Nanobody substitutions against a phage tail assembly protein

The target is a phage tail assembly protein from Enterobacterales, and the sequence used may represent just one domain of it.

Target sequence: MMTETMKASGTLALGVEYNGEMHRDYVLRLPTVGDEIDASDADVPDSGFGVALMAACLEKLGTIPKENLTYDLLRGLLSEDYEQLRVARDELKKKLKPESGAGGTSDTPASGSGDTATATKTSGR

The binder is a 115-residue nanobody, with this starting sequence: QLQLVESGGGLVQAGGSMRLSCAASRNIIGFKLGWHRQAPGKQRELVAKIFADRPRYADSVKGRFTISRDNTKNTVYLQMNSLKVEDTAVYYCAALDISTEEVYWGQGTQVTVSS

Co-folded model of the target and the binder:
């Protein structure tokens, strides 16, 4: 069976409310350079870059119109649901590498703690 | 991990110029880089950012400030001209790793503009 080669799909645990309904079924793709530029240009804090980029990567979330899949909407996700999206995208990213099929490059998102010195590490959500 | 160290701050008269530098501990290619500032009692605000060789500026500094970077020196700069008392703040360098979505901050450098 042939599946969509560069998309990931699944169902969130809670999802987000939109127009009185909970929307849980997603389809996402990998970001393009244009998506990165647009997320970088957006009026969001740098700590929100990841959420803005994920909003651009979502092709579907339930029946929400694509133009309403925004940073502000995704800020309402449970952190566990957002983590599910990030894991799904990372797994999709692994398929780009022309490796022998041994994965193990991407892991769980880094925590926002443990760094010292002159820089402060902040994870995007 | 990425460390950022700002330098170049100090005291300057209104109308003067100053250049801030931010040295990164490693390669900054693929990062979004920026300068933020925080005046006493105010929230930290974006001053300038640069990604994919596209600089962007807060309205309050357009035409007066220029962000640039030198990838071979792992350094980002903020050239500040026509300084105003209102530009007085602690200035922070920030870097966003696009691939990991991690954000790094420097410790800040004080800029004081006297009238």
């Amino acid at each position: 069976m042939m599946t969509e080669t560069m998309k990931a799909s699944g169902t969130l645990a809670l999802g987000v409310e939109y127009n009185g309904e909970m929307h849980r079924d997603y389809v996402l793709r990998l970001p393009t350079v244009g998506d990165e530029i647009d997320a970088s240009d957006a009026d969001v804090p740098d700590s929100g870059f990841g959420v803005a980029l994920m909003a651009a990567c979502l092709e579907k979330l339930g029946t929400i119109p694509k133009e309403n899949l925004t940073y502000d909407l995704l800020r309402g996700l449970l952190s566990e649901d957002y983590e599910q999206l990030r894991v799904a995208r990372d797994e999709l990213k692994k398929k780009l590498k022309p490796e022998s099929g041994a994965g193990g490059t991407s892991d769980t998102p880094a925590s926002g703690s443990g760094d010292t010195a002159t820089a402060t590490k902040t994870s995007g959500r | 991990q990425l460390q950022l160290v700002e330098s170049g701050g100090g005291l300057v008269q209104a109308g003067g110029s100053m250049r801030l530098s931010c040295a990164a501990s490693r390669n900054i290619i693929g990062f979004k880089l920026g300068w933020h500032r925080q005046a006493p009692g105010k929230q930290r605000e974006l001053v300038a950012k640069i990604f994919a060789d596209r600089p962007r500026y807060a309205d309050s500094v357009k035409g007066r400030f220029t962000i640039s970077r030198d990838n071979t020196k792992n350094t980002v700069y903020l050239q500040m001209n026509s300084l105003k008392v209102e530009d007085t703040a602690v200035y922070y360098c920030a870097a966003l790793d696009i691939s990991t979505e991690e954000v790094y901050w420097g410790q800040g450098t004080q800029v004081t503009v006297s009238s």

The site is largely helical. Along one stretch of the target, hydrophobic I37 and polar S40 lie among the acidic E36 and D41. A short loop leads on to D46 and a nonpolar patch around F49 and G50, with R89 nearby. Numbering is sequential along each chain and follows no antibody scheme.

In the starting nanobody, CDR2 covers the first stretch, CDR3 covers the patch, and K32 of CDR1 reaches between them. All structures and binding outcomes here come from computational prediction, and none has been measured. Each mutant is built on, and compared with, the current lead, initially the starting design.

1. K32S/R54K changes two basic residues. Binder K32 hydrogen-bonds to the target's S40 backbone and pairs with D46, while R54 in CDR2 rests on I37 and pairs with D41. The mutant is predicted to be harmful and is dropped. In a shifted pose, S32 bonds to S40 and K54 still pairs with D41, but the D46 salt bridge, the packing of residue 54 on I37 and the bridge from binder R56 to D41 disappear. Poorer pairing with this acidic surface is the likely cost.

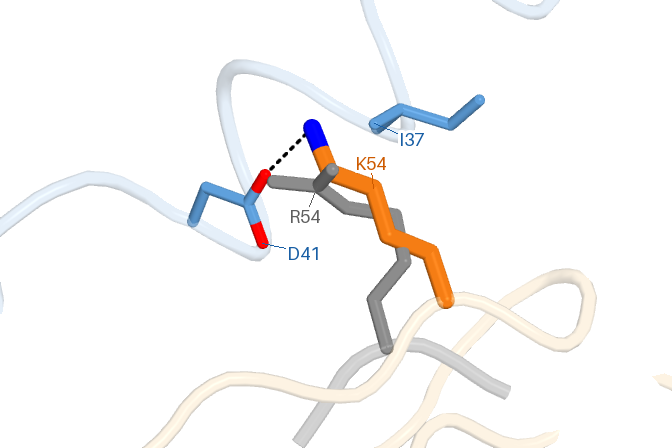
R54K beside target I37 and D41, with the old side chain in gray, the new one in orange and target residues in blue. The close-ups each come from a single predicted structure, whose polar contacts are dashed; the discussion ignores those that don't recur across predictions.

2. In F51I/R56Y/Y104D, CDR2 gives up F51, which lies against target E36, I37 and S40, and R56, which pairs with D41. Y104 in CDR3 has no lasting contact. The combination is predicted to be severely damaging, and the starting design stays. No reliable pose emerges, so lost ring packing and lost charge pairing are only plausible explanations.

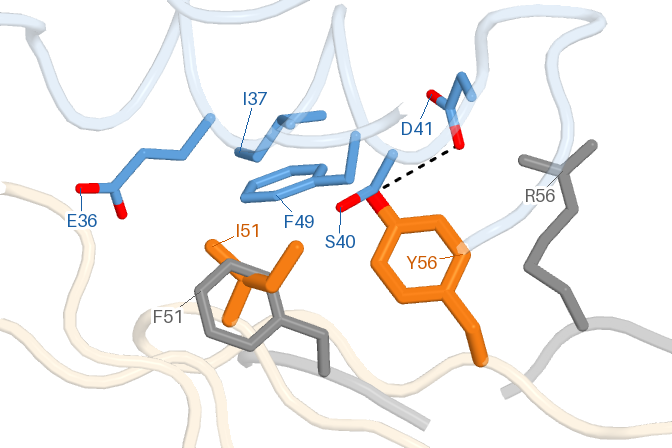
F51I and R56Y with target E36, I37, S40, D41 and F49.

3. K49R/F51H/I98R/V103Y alters the same ring, along with K49 in CDR2, which bonds to the target's S40 backbone. In CDR3, I98 touches target E36 and F49, and V103 touches D46. These substitutions are predicted to be very harmful, and none is kept. The nanobody cannot be placed with confidence, perhaps because polar or charged groups now occupy several nonpolar packing positions.

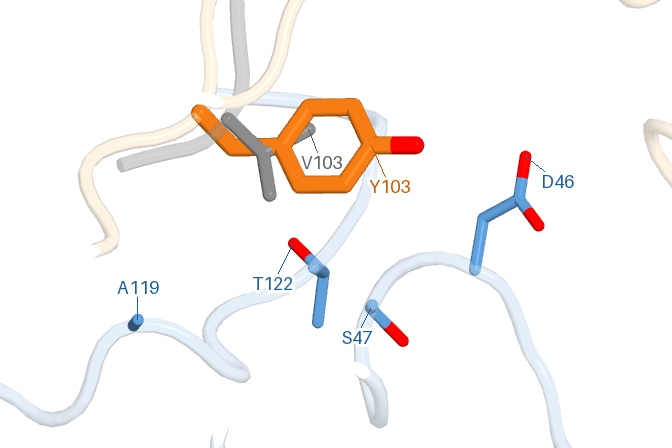
V103Y near target D46, S47, A119 and T122.

4. K32Q/F51Y/E101F spans all three CDRs. K32 engages target S40 and D46, F51 covers E36, I37 and S40, and E101 in CDR3 lies on G50 while pairing with R89. The mutant is predicted to be advantageous and becomes the current lead. The pose moves, with Q32 hydrogen-bonding to S40 and D46, and Y51 keeping the ring contacts while adding a hydrogen bond to E36. F101 spreads over F49, G50, L53 and R89. Both a hydroxyl beside a carboxylate and a ring over a nonpolar patch make chemical sense, though the credit cannot be divided.

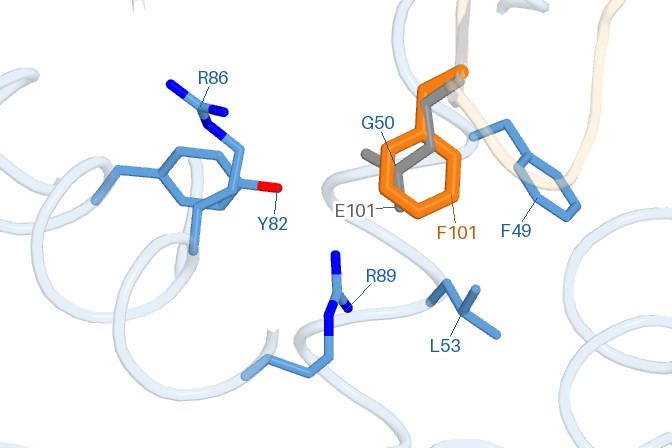
E101F among target F49, G50, L53, Y82, R86 and R89.

5. L33M/F101E/V103I takes that ring off the patch, enlarges V103 beside target D46, and changes L33 in CDR1, which has no persistent contact. The set is predicted to be harmless but no real gain, so the current lead stands. With the pose adjusted, E101 touches F49 and G50 and pairs with R86 and R89, while I103 reaches S47 as well as D46. Binder K49 loses a bond to the target's A42 backbone. The gains may roughly offset the losses.

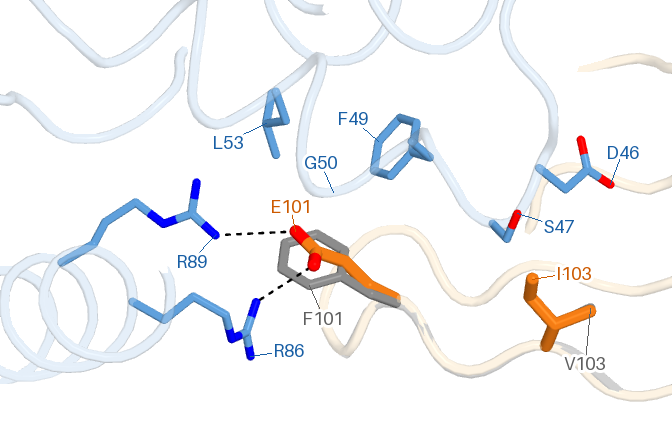
F101E and V103I with target D46, S47, F49, G50, R86 and R89, the old binder overlaid on the new pose.

6. A52S/S99Y/F101L replaces A52 in CDR2, which touches target I37, S99 in CDR3, which grazes K93, and F101 on the nonpolar patch. This is predicted to be highly damaging and is discarded. Without a dependable pose the cause is unclear, although a hydroxyl beside I37, extra bulk at 99 or the missing ring could each contribute.

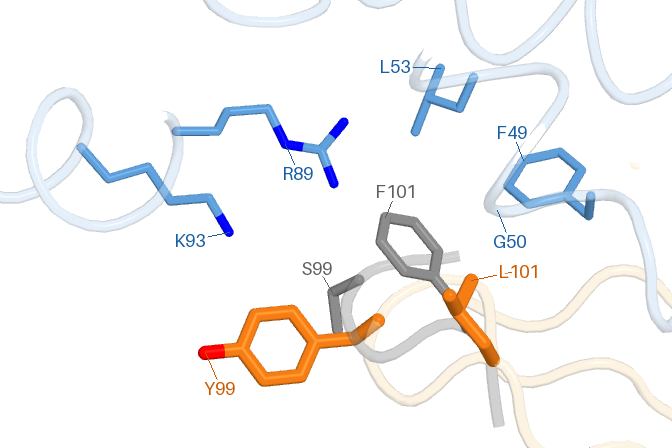
F101L and S99Y with target F49, G50, L53, R89 and K93.

7. R54K/S99A/F101E again changes S99 and F101, now together with the arginine that contacts target I37 and D41. The result is predicted to be harmful, leaving the current lead in place. The nanobody shifts and binder R56 gains a salt bridge to D43, while A99 makes no stable contact. K54 pairs with D41 but leaves I37, and E101 pairs with R89 but leaves L53. The added charge pairing apparently fails to repay the lost packing.

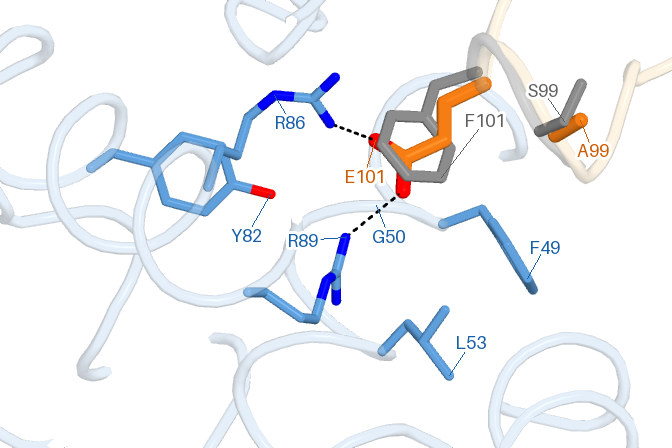
F101E and S99A with target F49, G50, L53 and R89, the old binder overlaid on the new pose.

8. R54K/F101E makes the same changes at the I37/D41 and F49 contacts but retains S99. It too is predicted to be damaging and is set aside, so S99A is not needed for the decline. In the altered pose K54 again lacks I37, and E101 lacks L53 despite pairing with R86 and R89. Since F101E is tolerated in mutant 5, suspicion falls on R54K in this setting, though that mutant's other substitutions may have compensated.

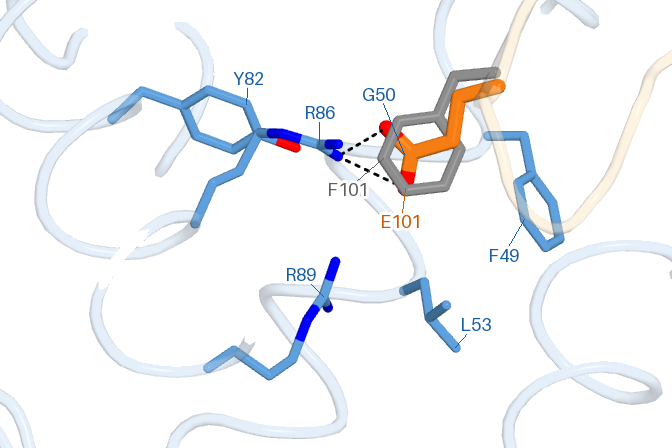
F101E with target F49, G50, L53, R86 and R89, the old binder superimposed on the new pose.

9. Y51R/L96V/S99G removes the tyrosine that bonds to target E36 and covers I37 and S40. It also shortens L96 in CDR3, which touches F49, and the peripheral S99. The mutant is predicted to be very harmful and is not retained. No convincing complex forms. Arginine might seem suited to the nearby acids, but it probably replaces ring packing poorly, and the CDR3 changes may add to the loss.

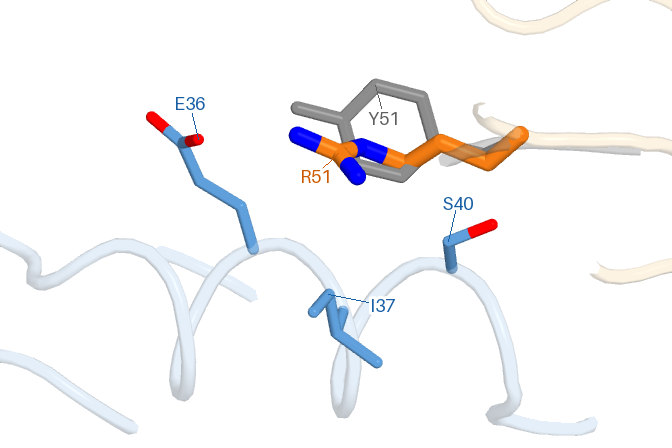
Y51R with target E36, I37 and S40, the mutant overlaid on the earlier design's pose.

10. A52L/E102D enlarges the alanine against target I37 and shortens a CDR3 glutamate that has no regular partner. The pair is predicted to be helpful, and both substitutions enter the current lead. The pose shifts, L52 rests on I37, and D102 packs against and forms a salt bridge with K121, near the target's C terminus. Fuller hydrophobic contact, the new charge pair or both could explain the gain.

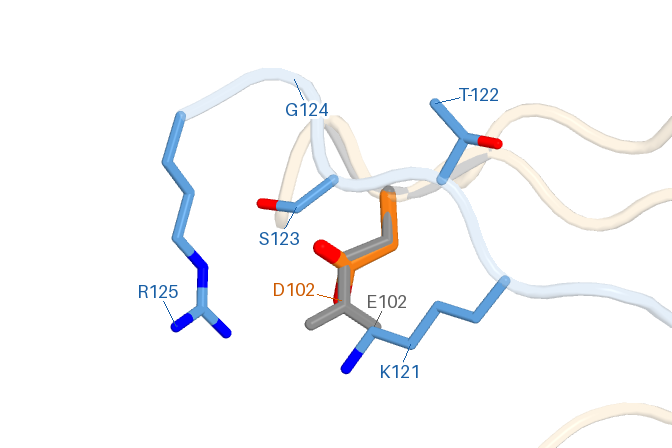
E102D beside target K121 through R125, the old binder overlaid on the new pose.

11. Y51D/F101N/D102Y/Y104T replaces the rings on target I37 and F49, the aspartate paired with K121, and Y104, which brushes T120 and K121. Together these are predicted to be severely damaging, and the current lead is unchanged. The binding position becomes uncertain. Stripping aromatic packing from both parts of the site is a likely cause, and D51 would also put a negative charge near E36.

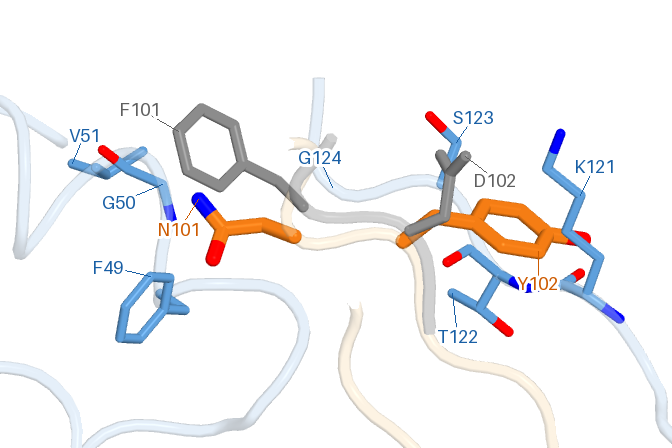
F101N and D102Y with target F49, G50, K121 and T122, the mutant overlaid on the earlier design's pose.

12. Y51N/L52F changes adjacent CDR2 residues that both touch target I37, with Y51 also contacting E36 and S40. The exchange is predicted to be strongly harmful and is rejected. It yields no trustworthy pose, suggesting that a ring at 52 cannot stand in for one at 51, or is itself too bulky.

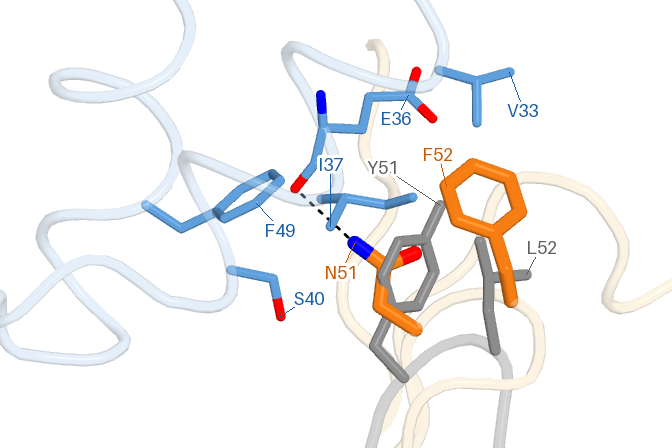
Y51N and L52F with target V33, E36, I37, S40 and F49.

13. R54K/P55A/R56H/V103I mainly reworks CDR2. R54 contacts target I37 and D41, P55 has no consistent partner, and R56 lies on D41 and bonds to its backbone. In CDR3, V103 touches D46 and T122. The mutant is predicted to be advantageous and takes over as the current lead. K54 packs against I37 and D41 without the salt bridge, A55 grazes D41, and H56 bonds to both the backbone and side chain of D41. I103 covers D46 and S47, and binder K49 gains a bond to the V44 backbone. Better hydrogen bonding may be responsible. Lysine at 54 also keeps the I37 contact here, unlike in mutants 1, 7 and 8, so its effect seems to depend on context.

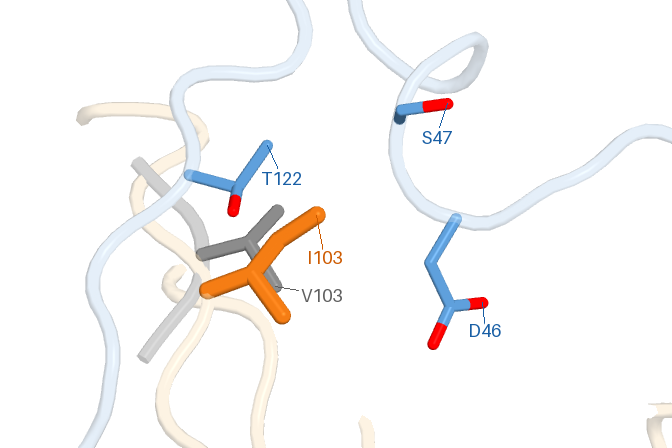
V103I beside target D46, S47 and T122.

14. K49N/Y51H/A94S/Y104H shortens the lysine that now bonds to the backbones of target S40, A42 and V44, and replaces the tyrosine at E36 and I37. In CDR3, A94 only skims D46 and Y104 has no firm contact. This set is predicted to be highly damaging and goes no further. No pose is well defined. Asparagine probably lacks the reach of lysine, and histidine may cover the helix less well than tyrosine.

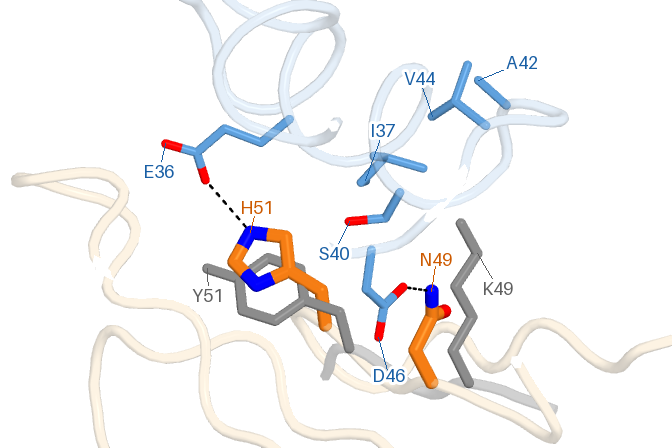
Y51H and K49N with target E36, I37, S40, A42, V44 and D46.

15. F101S/I103S/Y104K is confined to CDR3, where F101 covers target F49, G50 and L53, I103 covers D46 and S47, and Y104 has no settled partner. It is predicted to be very harmful, so the current lead holds. In the shifted pose, S101 only brushes F49 and G50, and neither S103 nor K104 maintains a contact. The serines appear too small to fill this part of the interface.

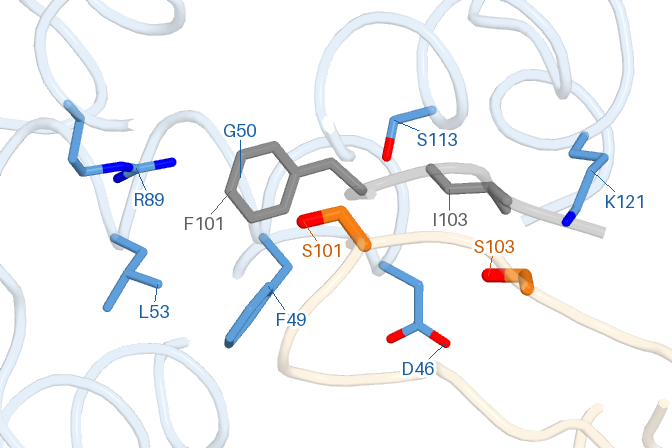
F101S and I103S with target D46, F49, G50, L53 and R89.

16. Q32K/A55K/H56R/F101E introduces charges at Q32, bonded to target S40 and D46, at A55 and H56 beside D41, and at F101 on the patch. The mutant is predicted to be severely damaging and is not adopted. There is no reliable pose to explain why. Three substitutions restore starting residues, so either they no longer suit the remodelled interface or A55K is disruptive.

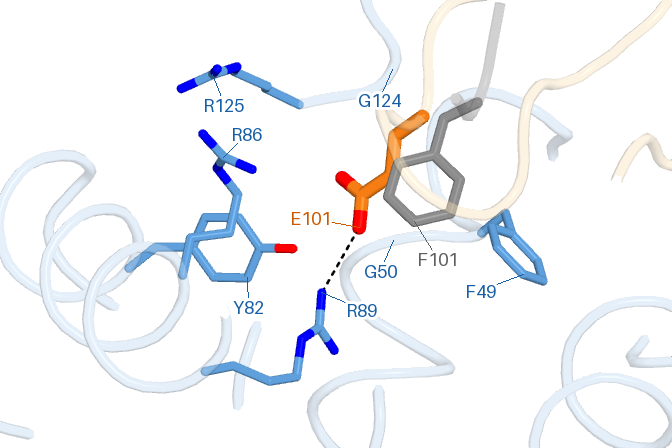
F101E with target F49, G50, Y82, R86 and R89.

The best design is mutant 13, which carries K32Q/F51Y/A52L/R54K/P55A/R56H/E101F/E102D/V103I. Its interface is modelled with confidence, and together these substitutions are predicted to be strongly advantageous over the start.

Final sequence: QLQLVESGGGLVQAGGSMRLSCAASRNIIGFQLGWHRQAPGKQRELVAKIYLDKAHYADSVKGRFTISRDNTKNTVYLQMNSLKVEDTAVYYCAALDISTFDIYWGQGTQVTVSS

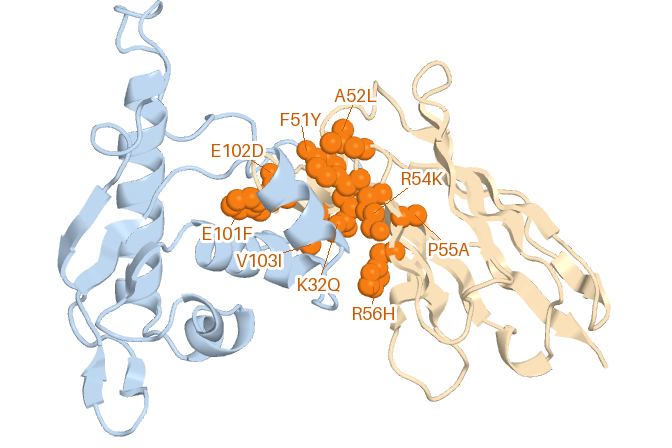
The whole final complex, with the target in pale blue, the binder in pale orange and side chains that differ from the start as orange spheres.

Against this target, the predictions favor two areas of packing joined by hydrogen bonds. In CDR2 they favor tyrosine at 51, against target E36, I37 and S40, with leucine at 52 and a long side chain at 54 that stays on I37. In CDR3 they favor hydrophobic L96, I98 and F101 around target F49, and I103 against D46 and S47. Between these areas, binder Q32 bonds to S40 and D46, K49 reaches the backbone of S40, A42 and V44, and H56 engages D41. At the edge, aspartate at 102 sits against target K121.

The predictions disfavor small polar residues at the packing positions, and every mutant without phenylalanine or tyrosine at 51 fares much worse. Extra salt bridges are no dependable substitute for packing, as glutamate at 101 at best breaks even with phenylalanine. Because every mutant combines substitutions, these preferences are best read as features that work together in the modelled complex.